# Fitting a nanobody to a bacterial cupin domain

A site that mixes nonpolar side chains, exposed backbone and charged groups poses a chemical problem: a binder must bury the greasy surface without leaving polar groups stranded. The target here, a bacterial cupin type-2 domain-containing protein, offered such a site to a nanobody.

Target sequence: MKKAELEQVKEFKNSDSCVALEYPLDDKDINAAVIKLDGRYPERGRAVNTDCKEMGYVIEGSGKLVIEDKTVELKKGDVVLIEAGEKYYLEGNLIMFVPCTPAWTPEQHKLVP

Starting nanobody: QVQLQESGGGLVQAGGSLRLSCAASGSISSFNYLDWDRQAPGKQRELVATIGKDGTADYADSVKGRFTISRDNAKNTVYLQMNSLKPEDTAVYYCNAIKVTSWRRFKDYWGQGTQVTVSS

Co-folded model of the target and the binder:
């Protein structure tokens, strides 16, 4: 069993529009963050995870996920699962709980056109 | 701190080719990916091409099949080969080096830009 308390959370300001609250569970099979977005992520192009699946649970707010050839509206209480290799961007005012499996790492996350 | 300097821009006729270079003041091998962006007059900056550490490249639809990004880690240089140029490719082209430090957190470095002008 592993637990991370709110006081242990590392807050990173990723941009003016995107903040990550990272929970330090130190597990290679699964990790998570809370992502606060007010704008667009990424600011240009799209993001892709080459290795992990990325789930998003919408804690607050609303927005859209543009993913491959689809546009998906997001609202409070929705869950979305982004498969490895899918190219996406998010836009809106959103607070999301974002677990990833296997654990999200910088090396597998890319920005693409 | 890494500094980036673009070169190879200029005036070219439609259908022609140019090769842009981006020289880094330090090692490029540590960056997660390297980009070329462009900004045409009155338009927003657009991501054109990106290349990762593993050499995997991705392109905007508007340049796919015509542009090729490549990297030479030994020379700390990134290239953009631009073929079959069109007047709509006219823009200032910028080199960008990116390190991913945490969840959706990036540290990036930008060059000064080089002008590419494609005449009809």
């Amino acid at each position: 069993m592993k637990k991370a308390e709110l006081e242990q959370v590392k807050e990173f300001k990723n941009s003016d529009s995107c903040v990550a609250l990272e929970y330090p569970l130190d597990d290679k099979d699964i990790n998570a963050a809370v992502i606060k977005l007010d704008g667009r992520y990424p600011e240009r192009g799209r993001a892709v995870n080459t290795d992990c699946k990325e789930m998003g649970y919408v804690i607050e707010g609303s927005g859209k996920l543009v993913i491959e050839d689809k546009t998906v509206e997001l609202k409070k209480g929705d869950v979305v699962l982004i498969e490895a290799g899918e190219k996406y961007y998010l836009e809106g005012n959103l607070i999301m709980f974002v677990p990833c499996t296997p654990a999200w790492t910088p090396e597998q996350h890319k920005l693409v056109p | 701190q890494v500094q980036l300097q673009e070169s190879g821009g200029g005036l070219v006729q439609a259908g022609g080719s140019l090769r842009l270079s981006c020289a880094a003041s330090g090692s490029i091998s540590s960056f997660n990916y390297l980009d070329w962006d462009r900004q045409a007059p009155g338009k927003q900056r657009e991501l054109v091409a990106t290349i990762g550490k593993d050499g995997t490249a991705d392109y905007a639809d508007s340049v796919k099949g015509r542009f090729t990004i490549s990297r030479d880690n030994a020379k700390n240089t990134v290239y953009l080969q631009m073929n079959s140029l069109k007047p709509e490719d006219t823009a200032v082209y910028y080199c960008n080096a990116i390190k991913v430090t945490s969840w959706r957190r990036f540290k990036d470095y930008w060059g000064q830009g080089t002008q590419v002008t494609v005449s009809s």

All structures and changes in binding described here were computed, not measured. Residues are numbered sequentially along each chain, not by an antibody scheme, and every mutation was in the binder.

At the start, the binder's CDR3 loop laid Trp103 against the target's strands and Phe106 against target Tyr41, His109 and Leu111. CDR2 and the framework covered the target's C-terminal tail and formed salt bridges with its Lys87 and Arg44.

## CDR3 and the loops beside it

Y33S+R104G+D108E came out far ahead in the prediction and became the running best. In CDR3, Gly104 gave up arginine's packing and its salt bridge to target Glu54, but kept the backbone hydrogen bond to target Asn14. Glu108, one carbon longer than aspartate, reached target Arg44, while Ser33 in CDR1 surrendered most of tyrosine's contact with the tail. The new ion pair or relief of crowding may have helped, though no mutation was tested alone.

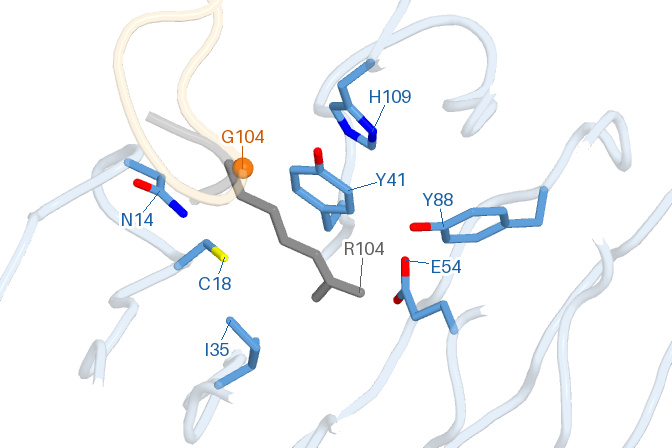
R104G near target Asn14, Tyr41 and Glu54, with the old side chain gray, the new one orange and target residues blue. Throughout, dashed lines are the polar contacts of just the one model drawn; only those that persist from model to model count as bonds in the text.

S102Y+G104D+F106H was predicted to be strongly deleterious, and the complex could not be modelled reliably. Ser102 had rested on target Phe12, and Phe106 on target Tyr41, Pro42 and the tail. Histidine may have been too polar for that patch, and aspartate would have brought a charge to where glycine had only its backbone.

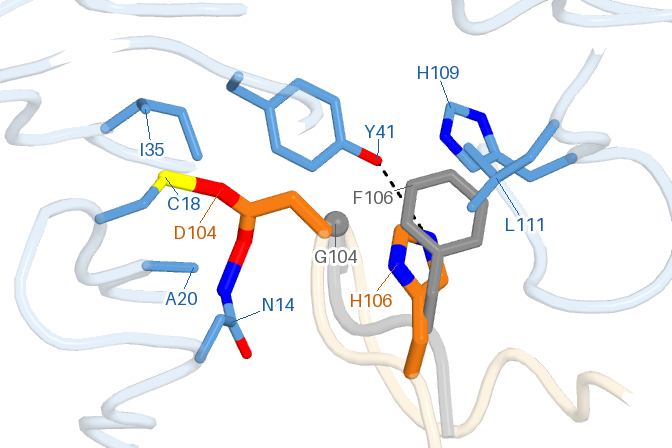
F106H and G104D beside target Asn14, Tyr41 and Leu111.

With D58N+Y59K+F106W, the predicted effect was strongly negative, again without a trustworthy structure. In CDR2, asparagine removed the charge that had paired with target Lys87, and lysine replaced a tyrosine that only grazed target Pro113. Tryptophan may also have been too large for the space Phe106 had filled.

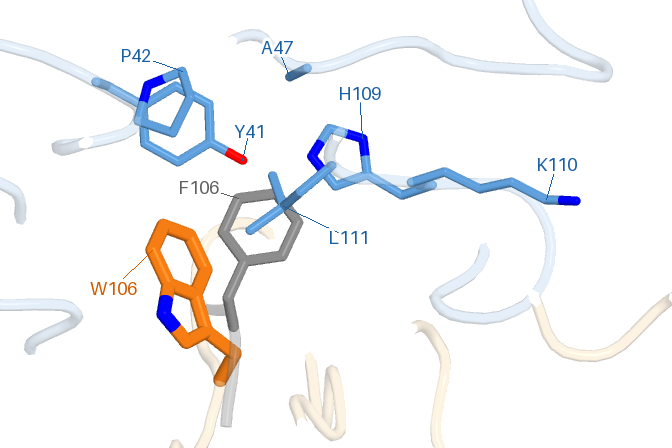
F106W among target Tyr41, Pro42, His109 and Leu111.

T50I+T101S+S102R fell far behind in the prediction and yielded no dependable binding geometry. Thr50 in CDR2 had lain against target Val112 and Pro113, and Thr101 had brushed target Pro106. A long, charged arginine beside target Phe12 was one plausible source of trouble.

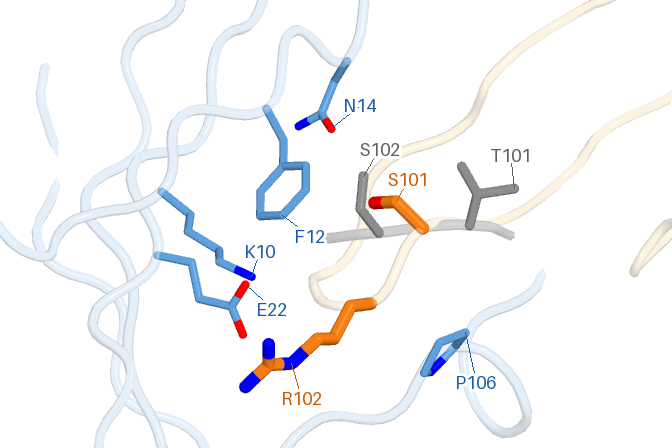
S102R and T101S near target Phe12 and Pro106.

G52F+S102G+R105E was predicted to be beneficial and became the running best. Phe52 gave CDR2 a ring that packed against target Lys110 and Val112, where glycine had made no lasting contact. Gly102 only skimmed target Phe12, Glu105 added a backbone hydrogen bond to target Asn14, and binder Gly104 gained one to target Tyr41. A more flexible CDR3 may have settled better, although the added ring could also explain the gain.

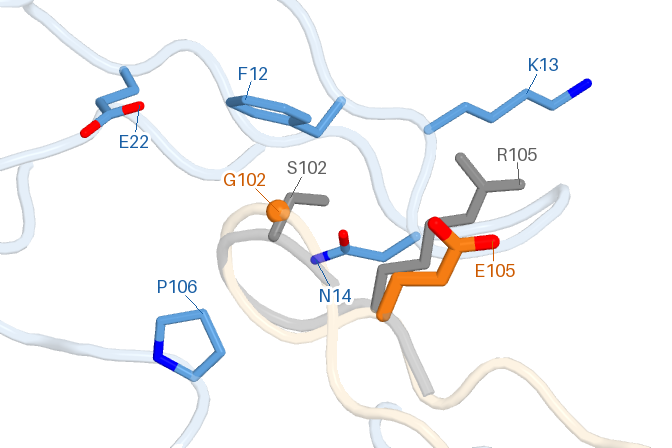
S102G and R105E beside target Phe12, Lys13 and Asn14.

F31Y+L34M+K107L also came out ahead in the prediction and was carried forward as the running best. None of these CDR1 and CDR3 positions made steady contact with the target, before or after. Binder Trp103 nevertheless gained packing against target Phe12 and a hydrogen bond to target Glu22, which suggested an indirect effect on loop shape.

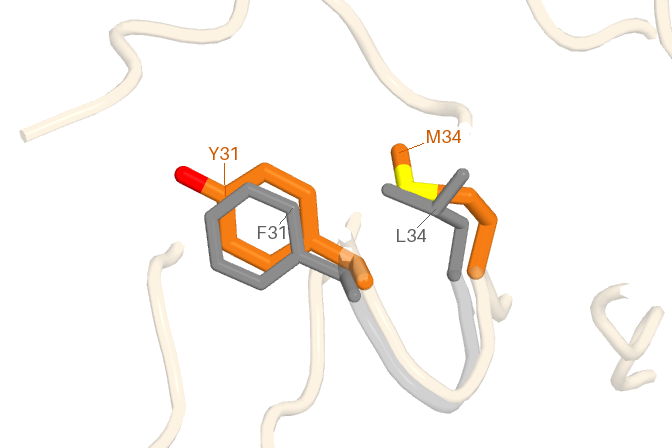
F31Y and L34M, with no target residue near enough to draw.

## The target's strands and charged rim

F52Y+T101W+G104F was much less likely to bind, by the model. Tyr52 added a hydrogen bond to the backbone of target Leu111, while Trp101 made only glancing contacts. Phe104 packed against target Ile35, Tyr41, Glu54 and Val98, but glycine's backbone hydrogen bonds disappeared, as did the bridge from binder Asp58 to target Lys87. The extra packing apparently did not repay those polar losses.

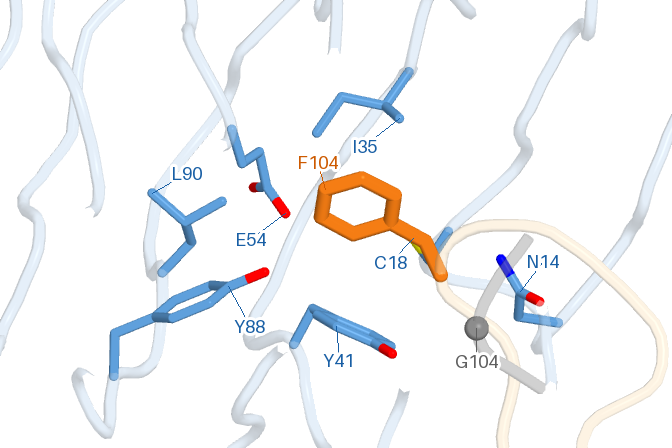
G104F among target Asn14, Ile35, Tyr41 and Glu54.

F52Y+D58S+E105Y was predicted to be severely damaging. Tyr52 made the same new hydrogen bond, but uncharged Ser58 could not form the salt bridge to target Lys87. Tyr105 lay against target Lys13 and Asn14 without the earlier backbone bond, and binder Trp103 lost its hydrogen bond to target Glu22. Polar anchors had thus loosened in both loops.

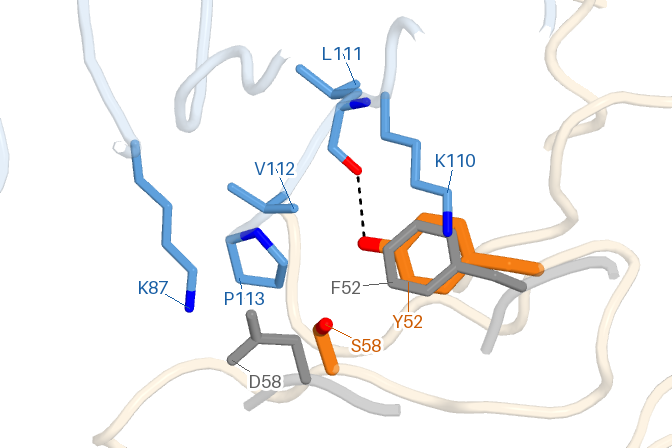
F52Y and D58S along target Lys87 and Lys110 to Pro113.

The predicted effect of D35E+Y59W+G104T was strongly negative. Glu35 in CDR1 gained a salt bridge to target Arg44, and Trp59 remained as peripheral as tyrosine. Thr104 packed against target Cys18, Ile35 and Tyr41, but the backbone bonds to target Asn14 from binder positions 103 and 104 were lost. Even a modest side chain here seemed to disturb the loop.

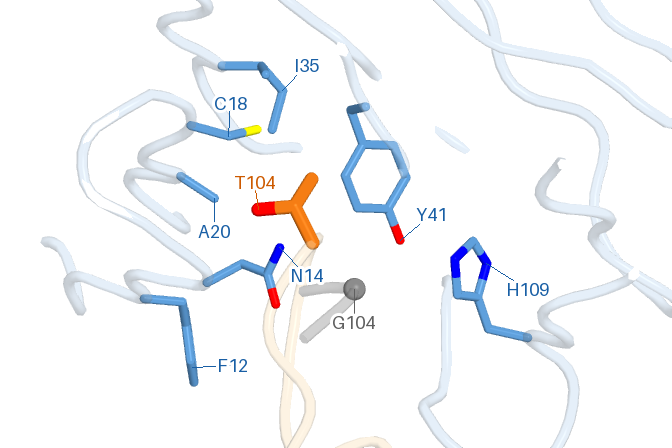
G104T near target Asn14, Cys18, Ile35 and Tyr41.

D35K+T56G+T101I came out far behind in the prediction, with no credible model of the complex. All three original residues had touched the target only lightly. Lysine would have put a positive charge near target Arg44, so repulsion was a possible cause.

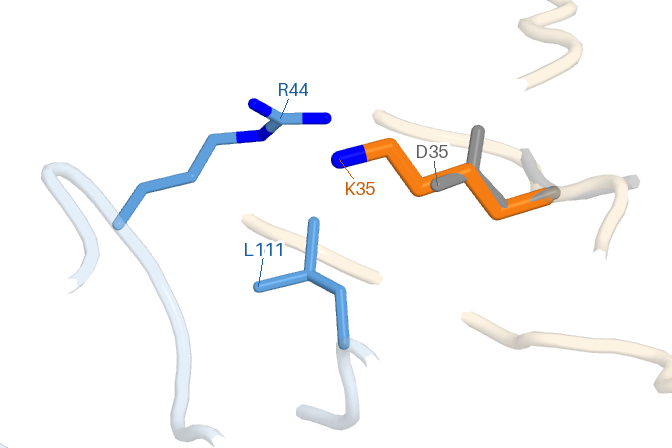
D35K near target Arg44 and Leu111, with the variant laid onto the earlier design's pose.

## The aromatic contacts of CDR3

D58L+W103V+F106V was predicted to be highly deleterious. Trp103 had spread across target Phe12, Ala20, Glu22, Asn31 to Ala33, Cys100 and Trp104, whereas valine packed only against target Ala33, Ile35 and Trp104. Val106 kept target Tyr41 and Leu111 but no longer reached Pro42, His109 or Lys110, and Leu58 forfeited the salt bridge. Small branched side chains probably could not fill the space left by broad rings.

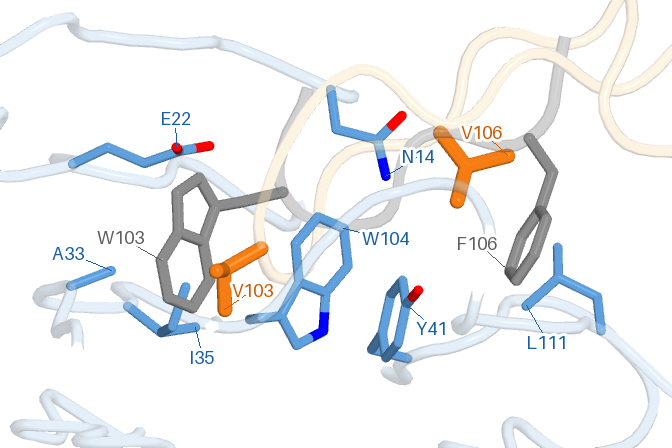
W103V and F106V against target Glu22, Ala33, Tyr41 and Leu111.

T50I+E105N+F106L was less likely to bind, by the model. Ile50 made firmer contact with target Leu111, and Asn105 preserved the backbone bond to target Asn14. Leu106, however, only brushed residues that phenylalanine had pressed against, suggesting that this patch needed shape as well as hydrophobicity.

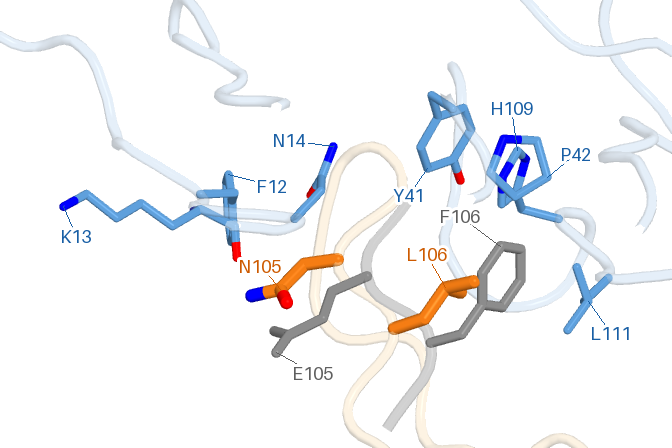
F106L and E105N near target Asn14, Tyr41, His109 and Leu111.

For D54K+G102A+F106L, the predicted effect was large and negative. Position 54 in CDR2 made no steady contact with either charge, and Ala102 set its methyl group against target Phe12. Leu106 packed only against target Leu111, so the missing ring was again a likely contributor.

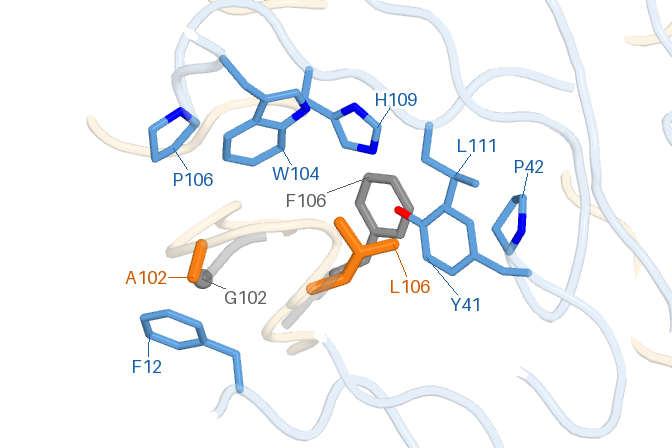
F106L and G102A near target Phe12, Tyr41 and Leu111.

## The target's tail and neighboring surface

F52V+Y59F+T101P came out far behind in the prediction. Val52 still packed against target Lys110, and Phe59 and Pro101 stayed marginal, so the direct contacts explained little. Proline restricts the backbone and may have bent CDR3, since binder Trp103 lost its backbone bond to target Asn14.

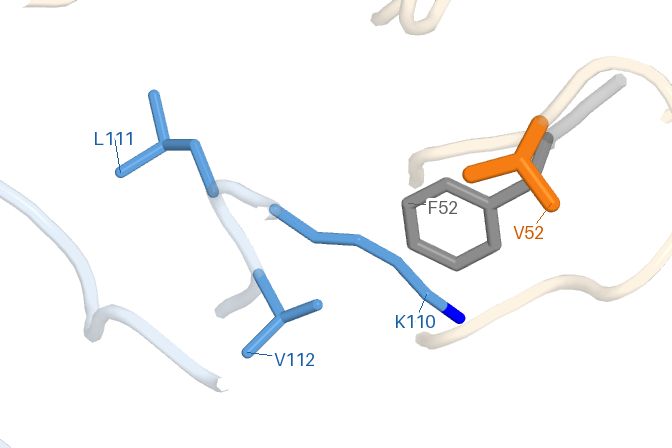
F52V beside target Lys110, Leu111 and Val112.

F52D+D58E+E108S was predicted to be neutral and did not replace the running best. Asp52 formed a salt bridge with target Lys110 while still packing against it, and Glu58 preserved the bridge to target Lys87. Ser108 lost the one to target Arg44, so one ion pair may have offset another.

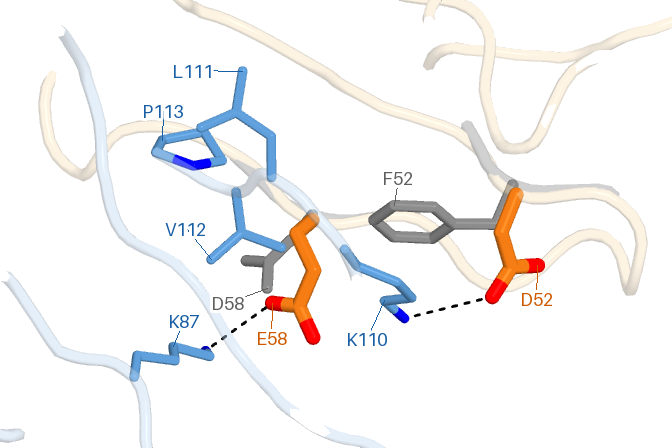
D58E and F52D near target Lys87 and Lys110.

F52L+V100F+F106L was predicted to be very damaging. Leu52 stayed on target Lys110, and Phe100 in CDR3 extended valine's contacts to target Lys110 and Leu111. Leu106 again retained only target Leu111, and binder Gly104 lost its bond to target Tyr41. A ring at position 100 apparently could not stand in for the one at 106.

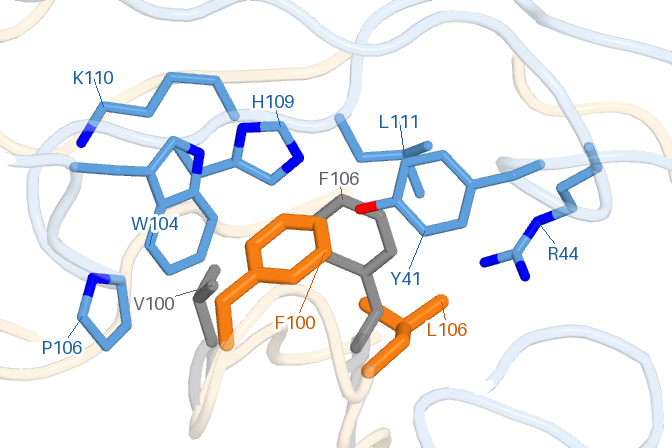
V100F and F106L among target Tyr41, Pro106, His109 and Leu111.

K53R+G102Y+E105R was far less likely to bind, by the model. Arg53 in CDR2, like lysine, made no steady contact. Tyr102 packed against target Phe12 and Pro106, but Arg105 lacked glutamate's backbone bond to target Asn14. Added bulk may have displaced the loop, or arginine may have been repelled by nearby target Lys13.

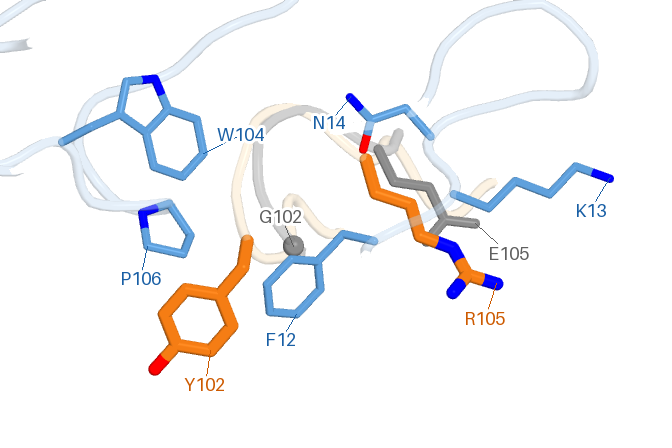
G102Y and E105R near target Phe12, Lys13, Asn14 and Pro106.

## What the interface asks of a binder

The best design overall combined Y33S+R104G+D108E, G52F+S102G+R105E and F31Y+L34M+K107L. It came out far ahead of the start in the prediction, with a confidently modelled interface.

Final nanobody: QVQLQESGGGLVQAGGSLRLSCAASGSISSYNSMDWDRQAPGKQRELVATIFKDGTADYADSVKGRFTISRDNAKNTVYLQMNSLKPEDTAVYYCNAIKVTGWGEFLEYWGQGTQVTVSS

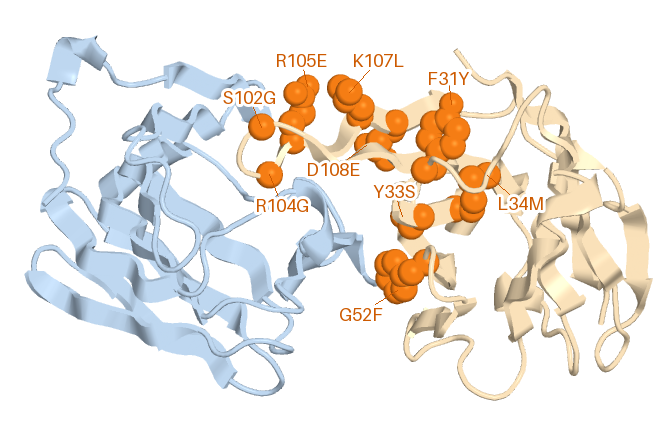
The final complex, with the target pale blue, the binder pale orange and side chains that differ from the start as orange spheres.

Because mutations came in groups, preferences at single positions remain inferences. The predictions favored two aromatic anchors in the binder: Trp103 across the target's strands, and Phe106 between target Tyr41 and the tail. Around them, they favored glycine at 102 and 104 and glutamate at 105, with the loop backbone hydrogen-bonded to target Asn14 and Tyr41.

At the rim, they favored an acid at binder position 58 facing target Lys87, while binder Asp37 and Glu108 paired with target Arg44. Binder Leu47 and Ile98 covered the nonpolar tail. Position 52 appeared able to meet target Lys110 with either phenylalanine or aspartate.

The changes to avoid, by the model, were replacing either aromatic anchor, adding side chains at 102 or 104, and removing the charge at 58. Extra packing did not appear to compensate when it cost CDR3 its backbone hydrogen bonds.